The target was a MerR-family DNA-binding transcriptional regulator from Lactobacillales.

Target sequence: MNIKEAAEKTGLSNDTIRYYERIGLIMPVARKENHLRDFNERNIRQLDFAKTMRNAGMSVERLREYVGMVFEDDPETIPARKALLIEQAEEMQERIDKMQAAHDHLLYKVENYESHMRKAEDDLEKEK

Starting minibinder sequence: GIERALLNVYRVKIMFQVRILEIQDEAGIDDPELIRKFHKRMIQAQKEVLRKYGIDPLNLKESDKEALEEAKEELKEKLEEILEEFKEKIKSR

Here is the predicted structure of the unmutated complex.
Amino acid sequence: MNIKEAAEKTGLSNDTIRYYERIGLIMPVARKENHLRDFNERNIRQLDFAKTMRNAGMSVERLREYVGMVFEDDPETIPARKALLIEQAEEMQERIDKMQAAHDHLLYKVENYESHMRKAEDDLEKEK
Amino acid sequence: GIERALLNVYRVKIMFQVRILEIQDEAGIDDPELIRKFHKRMIQAQKEVLRKYGIDPLNLKESDKEALEEAKEELKEKLEEILEEFKEKIKSR
Repeated sequence: MNIKEAAEKTGLSNDTIRYYERIGLIMPVARKENHLRDFNERNIRQLDFAKTMRNAGMSVERLREYVGMVFEDDPETIPARKALLIEQAEEMQERIDKMQAAHDHLLYKVENYESHMRKAEDDLEKEK
Repeated sequence: GIERALLNVYRVKIMFQVRILEIQDEAGIDDPELIRKFHKRMIQAQKEVLRKYGIDPLNLKESDKEALEEAKEELKEKLEEILEEFKEKIKSR
């Protein structure tokens, strides 16, 4: 299938598909006699995978490392693949923790707004 | 842990595999067969170095840590040589 058909199937733009091939997020796509790209089902699966992992928050750099090991298709890479996914999970957990702390702090301010602000307001209104 | 030390060896090889993609793109050359050939050579170099240092990626031991660091440095040297060969091939095009 041509690049327009691949874009329709994957929901990716033509430019994104070319970019993914250029930077190694998918394997090089075969060319027809007229030098246009000829996408097969394997190419589509690789594009869908890249899209899914990017949508899940994996950086381009980390995704390239991961797919490089996957495309090697060698079980010996599995421990390194797992280590990389653990690194990704650790980074995500750090962001979750920061968001949780910010969330809790806002709720603390809301809960203490009436008690602390009301007291300060009362003090300002007092006559001697 | 020890798996992260192994990951760092793979990172070195992947960095070089990416570098030849960049060089070919910068030169305006589109030769996927040449890329495939050099990527395979880089994979083979990594496997040879791990074997030389007695490292089994599927049976890692904490005692492998120093060997993994040595393997990583030797791999960098081998990949630099392969990279220079690729650059010469691109220049001759």

All structures and binding outcomes described here were computed rather than measured.

The R11F/K47R mutant was predicted to bind far worse than its parent, the starting sequence. In the parent, binder R11 on helix 1 formed salt bridges with target E65 and E87, despite lying near target R62, and binder K47 on helix 2 paired with target D74. The mutant could not be placed reliably on the target. Phenylalanine cannot form salt bridges, making R11F the likelier cause, although neither mutation was tested alone.

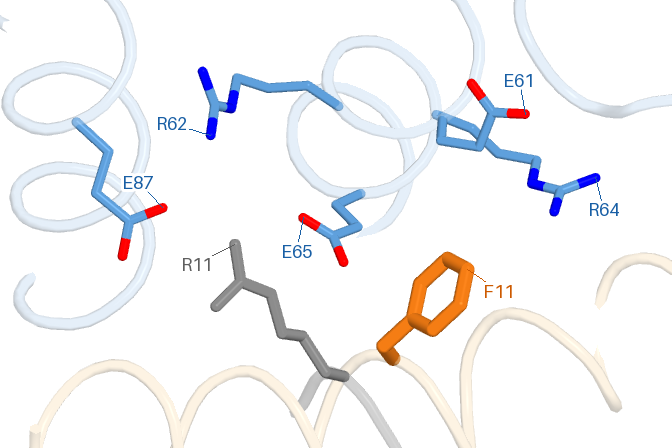
R11F with target E61, R62, R64, E65 and E87; the old side chain is gray, the new one orange and the target residues blue. Throughout, dashed lines are the polar contacts of just the one model drawn; some don't hold up in repeat predictions, and the text doesn't count them.

With K13P and D30Y, the binder ranked below the parent sequence in predicted binding. Binder K13 had paired with target E72, whereas P13 made no lasting contact and may also have distorted helix 1. In the binder's loop, Y30 only grazed target E21, P28, V29 and R31, adding little where D30 had lacked a stable partner.

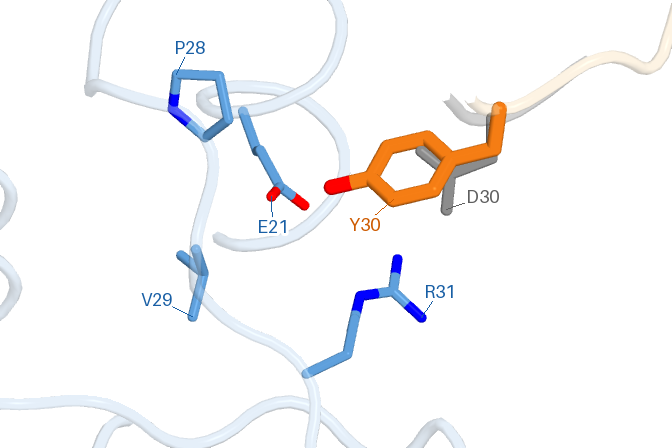
D30Y with target E21, P28, V29 and R31.

Once R4K, L7F, Q46R and L58S were in the sequence, predicted affinity was far lower, and no dependable binding mode emerged. In the parent sequence, R4 paired with target E87 and E90, L7 rested on target A80, A83 and L84, Q46 skimmed target E72, and L58 lay against target E76 and P79. Crowding by phenylalanine or lost packing with serine may have contributed, but the effects could not be separated.

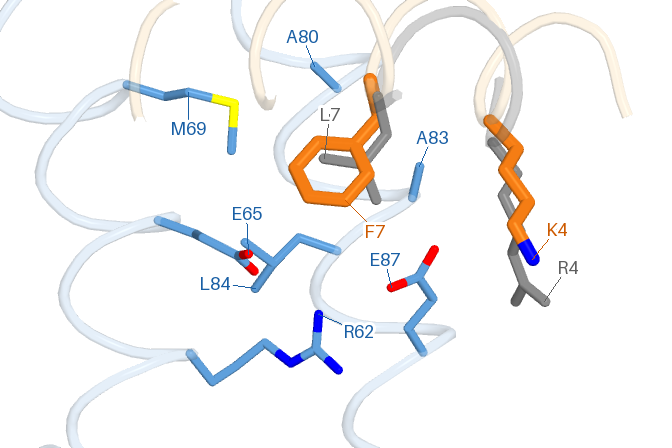
L7F and R4K with target R62, E65, M69, A80, A83, L84 and E87.

R4N with R11N gave a large predicted impairment and left the binder's placement uncertain. The two helix 1 arginines had together engaged target E65, E87 and E90. Asparagine is short and neutral, so the result suggested that this acidic surface favored a long, positive side chain at one or both positions.

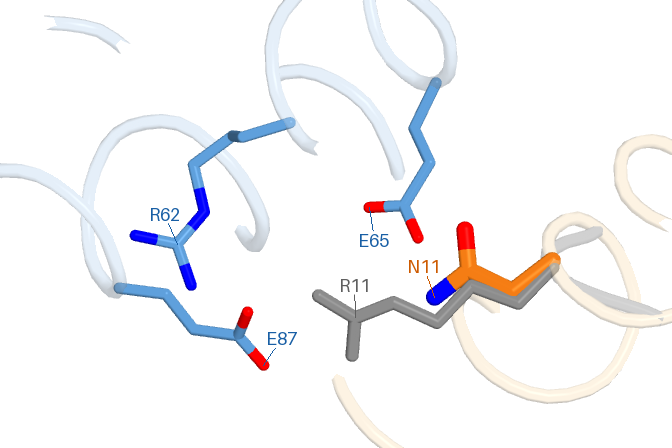
R11N, laid onto the parent's pose, with target R62, E65 and E87.

The I14H/M15R/H39W/P57N mutant was predicted to bind better and became the parent sequence. Binder H14 kept the isoleucine's contact with target E65 and added target R64. On helix 2, W39 reached target M27 and P28, where histidine had made no lasting contact, and binder P32 and I35 joined it along that target loop. Binder N57 stayed against target E76 and added a hydrogen bond to its backbone, which proline cannot donate. Position 15 remained without a stable partner. The gain could not be assigned to any one mutation.

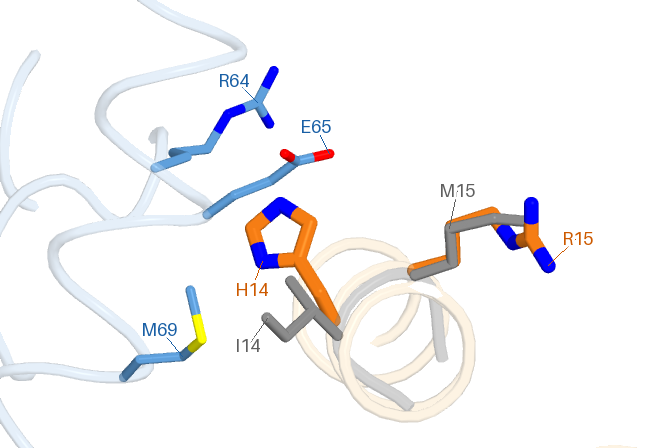
I14H and M15R with target R64, E65 and M69.

With R4G and Q17R, the binder ranked above the parent sequence in predicted binding, and both mutations were carried forward. Binder G4 gave up the salt bridges to target E87 and E90 and only brushed target A83. Unlike the glutamine, however, R17 lay against target G24 and hydrogen-bonded to its backbone. Binder H14 gained a hydrogen bond to target E61 and binder D25 a salt bridge to target R22, while binder P32 and I35 lost their packing. The gains along helix 1 appeared to outweigh the losses.

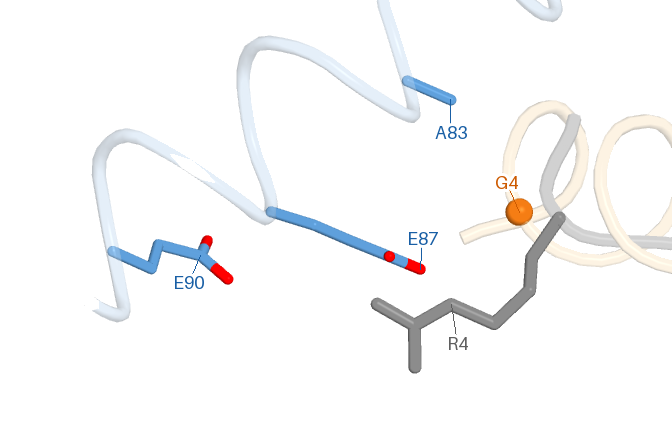
R4G with target A83, E87 and E90.

Once L7E, R11D, R17H and L58N were introduced, computed affinity fell sharply, and no reliable complex was obtained. Binder L7 had occupied a nonpolar patch of target M69, A80, A83 and L84, and R11 had paired with target E65 and E87; neither site would be expected to suit a carboxylate. The contacts of binder R17 with target G24, and of binder L58 with target E76 and P79, may also have suffered.

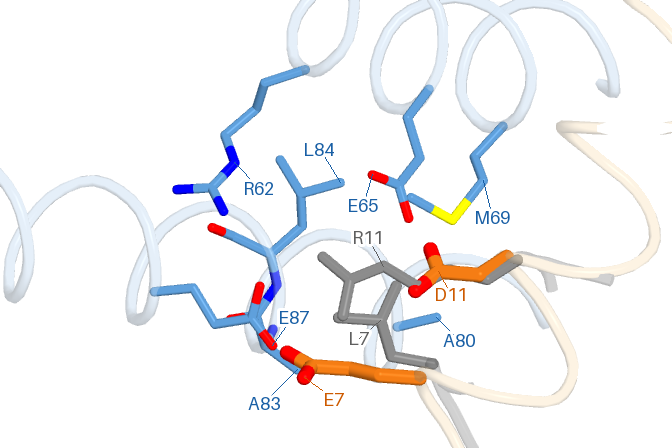
L7E and R11D, laid onto the parent's pose, with target R62, E65, M69, A80, A83, L84 and E87.

V18P with R36M produced a large modelled impairment. Binder P18 still touched target R64, as valine had, but nearby H14 and R17 lost their hydrogen bonds to target E61 and G24, consistent with proline disturbing helix 1. Binder M36 also lacked the arginine's hydrogen bond to the backbone of target P28.

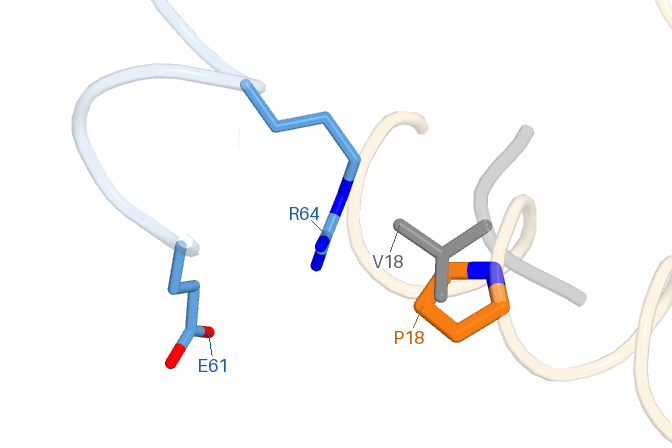
V18P with target E61 and R64.

The G4K/R17T/W39D/I43K mutant was predicted to bind far worse than the parent sequence. Binder K4 gained a salt bridge to target E87, and K43 stayed against target E72. However, the shorter T17 no longer reached target G24, D39 lost the tryptophan's light contact with target G68 and E72, and binder H14 lost its bond to target E61. One new charge pair apparently did not compensate.

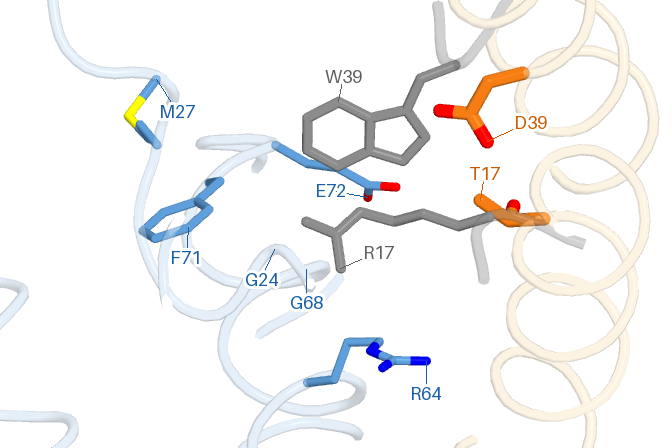
R17T and W39D with target G24, M27, R64, G68, F71 and E72.

With R17E, V18A, D25T and D30N, the binder ranked far below the parent sequence in predicted binding. Binder E17 lost the backbone bond to target G24, while the neutral T25 and N30 gave up salt bridges to target R22 and R31, respectively. Binder A18 still met target R64. The lost polar pairings offered a plausible joint explanation.

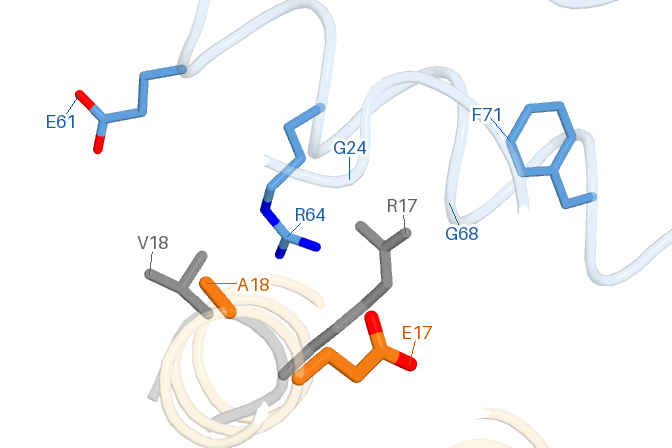
R17E and V18A with target G24, E61, R64, G68 and F71.

Once G4I, V18Q, L21I and K47E were in place, predicted affinity was much lower. K47E replaced a salt bridge with a probably repulsive approach to target D74. Binder Q18 gained a hydrogen bond to target R64, but H14 lost its hold on target E61 and R64. Binder I4 made only glancing contacts, and I21 lost the leucine's faint ones with target R22, I23 and G24.

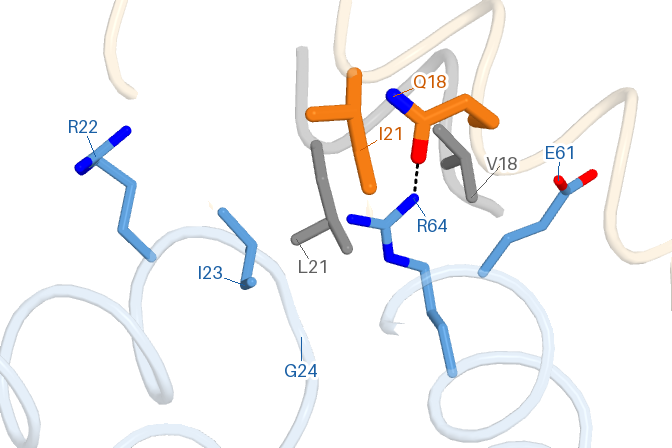
V18Q and L21I with target R22, I23, G24, E61 and R64.

H14R with R36I amounted to a predicted impairment. Binder R14 formed salt bridges with target E61 and E65 in place of the histidine's hydrogen bond, while I36 traded a backbone bond to target P28 for packing against target P28 and F71. Elsewhere, binder L7 lost target M69 and A80, and binder R17 lost its bond to target G24, suggesting that locally attractive contacts came at a cost to the overall fit.

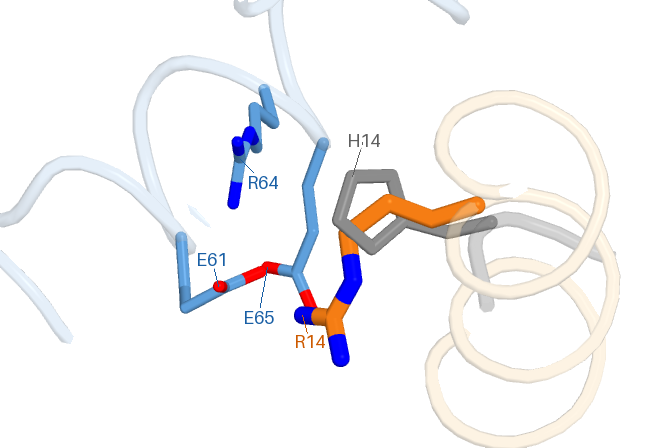
H14R with target E61, R64 and E65.

The L21V/L58Y mutant was predicted to bind worse than the parent sequence. Binder Y58 kept the contact with target P79 but shifted from target E76 to P75, whose backbone it hydrogen-bonded. Binder V21 merely grazed target R64, leaving the region around target I23. Binder L7 and R17 suffered the same losses as in the preceding mutant, perhaps because the binder sat differently.

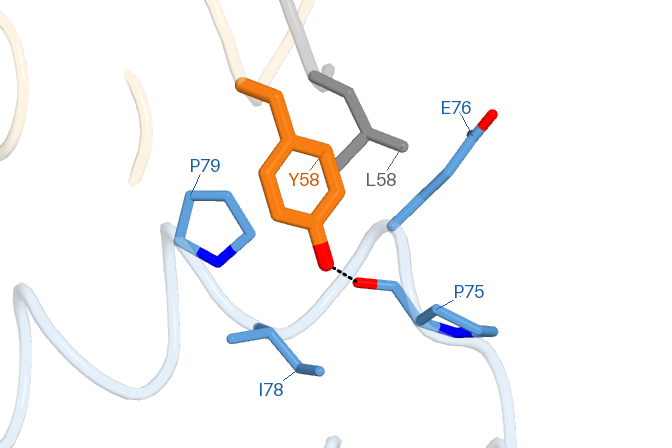
L58Y with target P75, E76, I78 and P79.

With E3W and N57W, the binder fell far below the parent sequence in modelled binding. Binder W3 settled against target P79, which the glutamate had only skimmed. Binder W57 covered target P75, E76 and P79 but lost the asparagine's backbone hydrogen bond. Binder L7 lost part of its packing and H14 its bond to target E61, so the added bulk may have displaced more useful contacts.

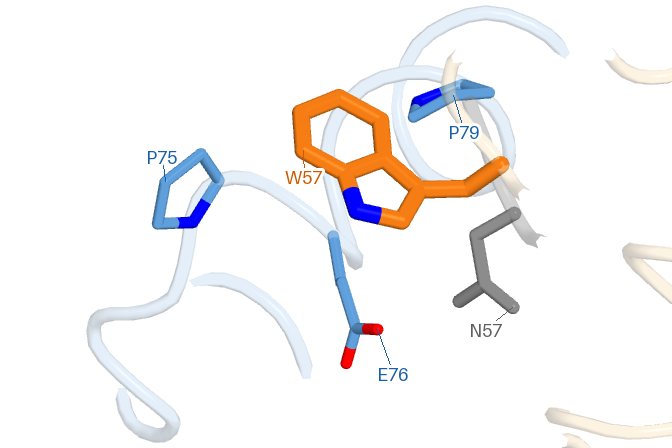
N57W with target P75, E76 and P79.

Once G4I, W39V, I43R and K47M were in the sequence, computed affinity was far lower. Binder I4 gained packing against target E87, and R43 stayed on target E72 without forming a salt bridge. The smaller V39 made no stable contact, and the neutral M47 lost the pairing with target D74, which may have mattered alongside the loss of binder D25's salt bridge to target R22.

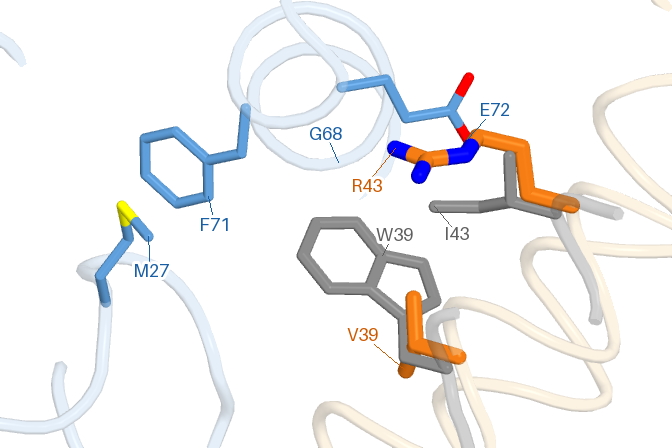
I43R and W39V with target M27, G68, F71 and E72.

R17I with I43T registered as a predicted impairment. Binder T43 kept the packing against target E72 and added a hydrogen bond to it. Binder I17, whose side chain cannot donate such a bond, lost target G24, and binder D25 no longer paired with target R22. The result fitted a preference for arginine at position 17, although that position had not been changed alone.

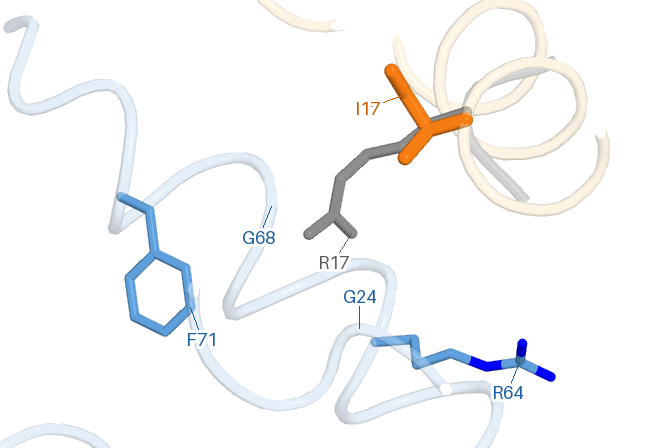
R17I with target G24, R64, G68 and F71.

The K47R/N57Y mutant was predicted to bind far worse than the parent sequence. Binder R47 preserved the salt bridge to target D74. Binder Y57 lay against target P75 and E76 without the asparagine's backbone bond, and neighboring L58 lost target E76 and P79. As with tryptophan, a large aromatic residue seemed poorly suited to position 57.

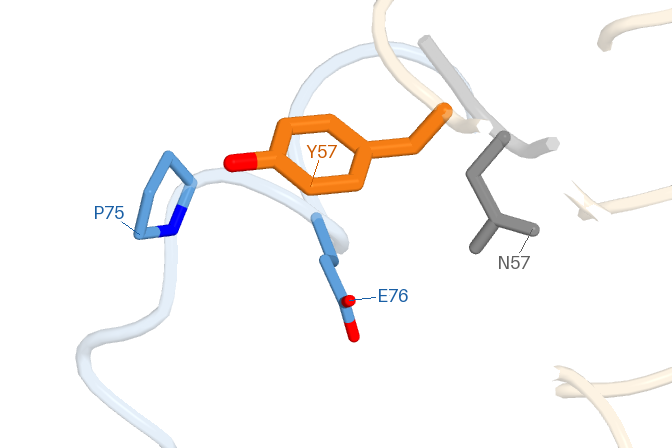
N57Y with target P75 and E76.

With G4R and F38Y, the binder ranked above the parent sequence in predicted binding, and both mutations were kept. Binder R4 restored the salt bridges to target E87 and E90, now alongside R17, while position 38 had no lasting target contact before or after. Binder R17, L21 and P32 gained packing against target G68, I23 and V29, respectively, although binder L7 lost target A80 and D25 lost its salt bridge. The contacts pointed to R4, but an indirect contribution from Y38 could not be excluded.

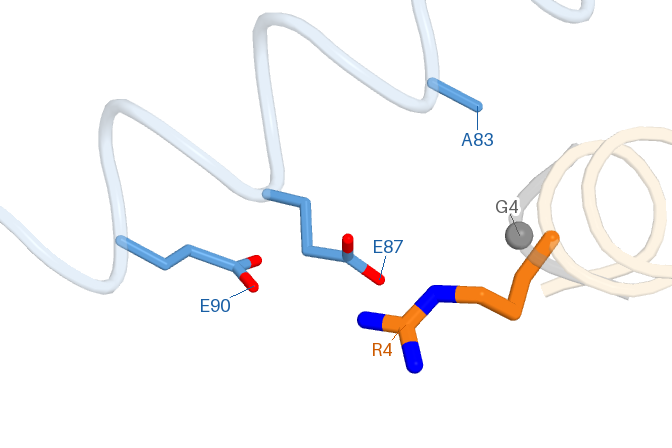
G4R with target A83, E87 and E90.

This mutant was the best design overall, with a confidently modelled interface and far better predicted binding than the starting sequence. It carried I14H, M15R, Q17R, F38Y, H39W and P57N, position 4 having returned to arginine.

Final sequence: GIERALLNVYRVKHRFRVRILEIQDEAGIDDPELIRKYWKRMIQAQKEVLRKYGIDNLNLKESDKEALEEAKEELKEKLEEILEEFKEKIKSR

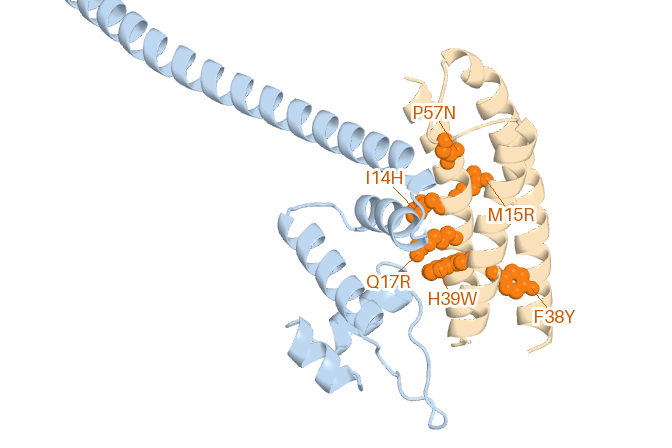
The final complex, with the target pale blue, the binder pale orange and side chains that differ from the start as orange spheres.

Because mutations were always combined, preferences at single positions remained inferences. The predictions favored an interface carried by binder helix 1, with arginines at 4 and 11 facing target E65, E87 and E90, lysine at 13 facing target E72, and L7 and Y10 covering the largely nonpolar patch around target M69, A80 and L84. Further along, they favored histidine at 14 for target E61, valine at 18 against target R64, and a long hydrogen-bond donor, arginine, at 17 for the backbone of target G24. Supporting contacts came from binder D30 opposite target R31, binder R36 and W39 around target P28, binder I43 against target E72, a positive side chain at 47 for target D74, and binder N57 and L58 at target E76 and P79.

The predictions disfavored mutants with proline in helix 1, acidic residues at binder positions 7, 11, 17 or 47, small residues at 39, or bulky aromatics at 57 and 58. New local contacts often failed to improve predicted binding when the hydrogen bonds of binder H14, R17 or N57 were lost.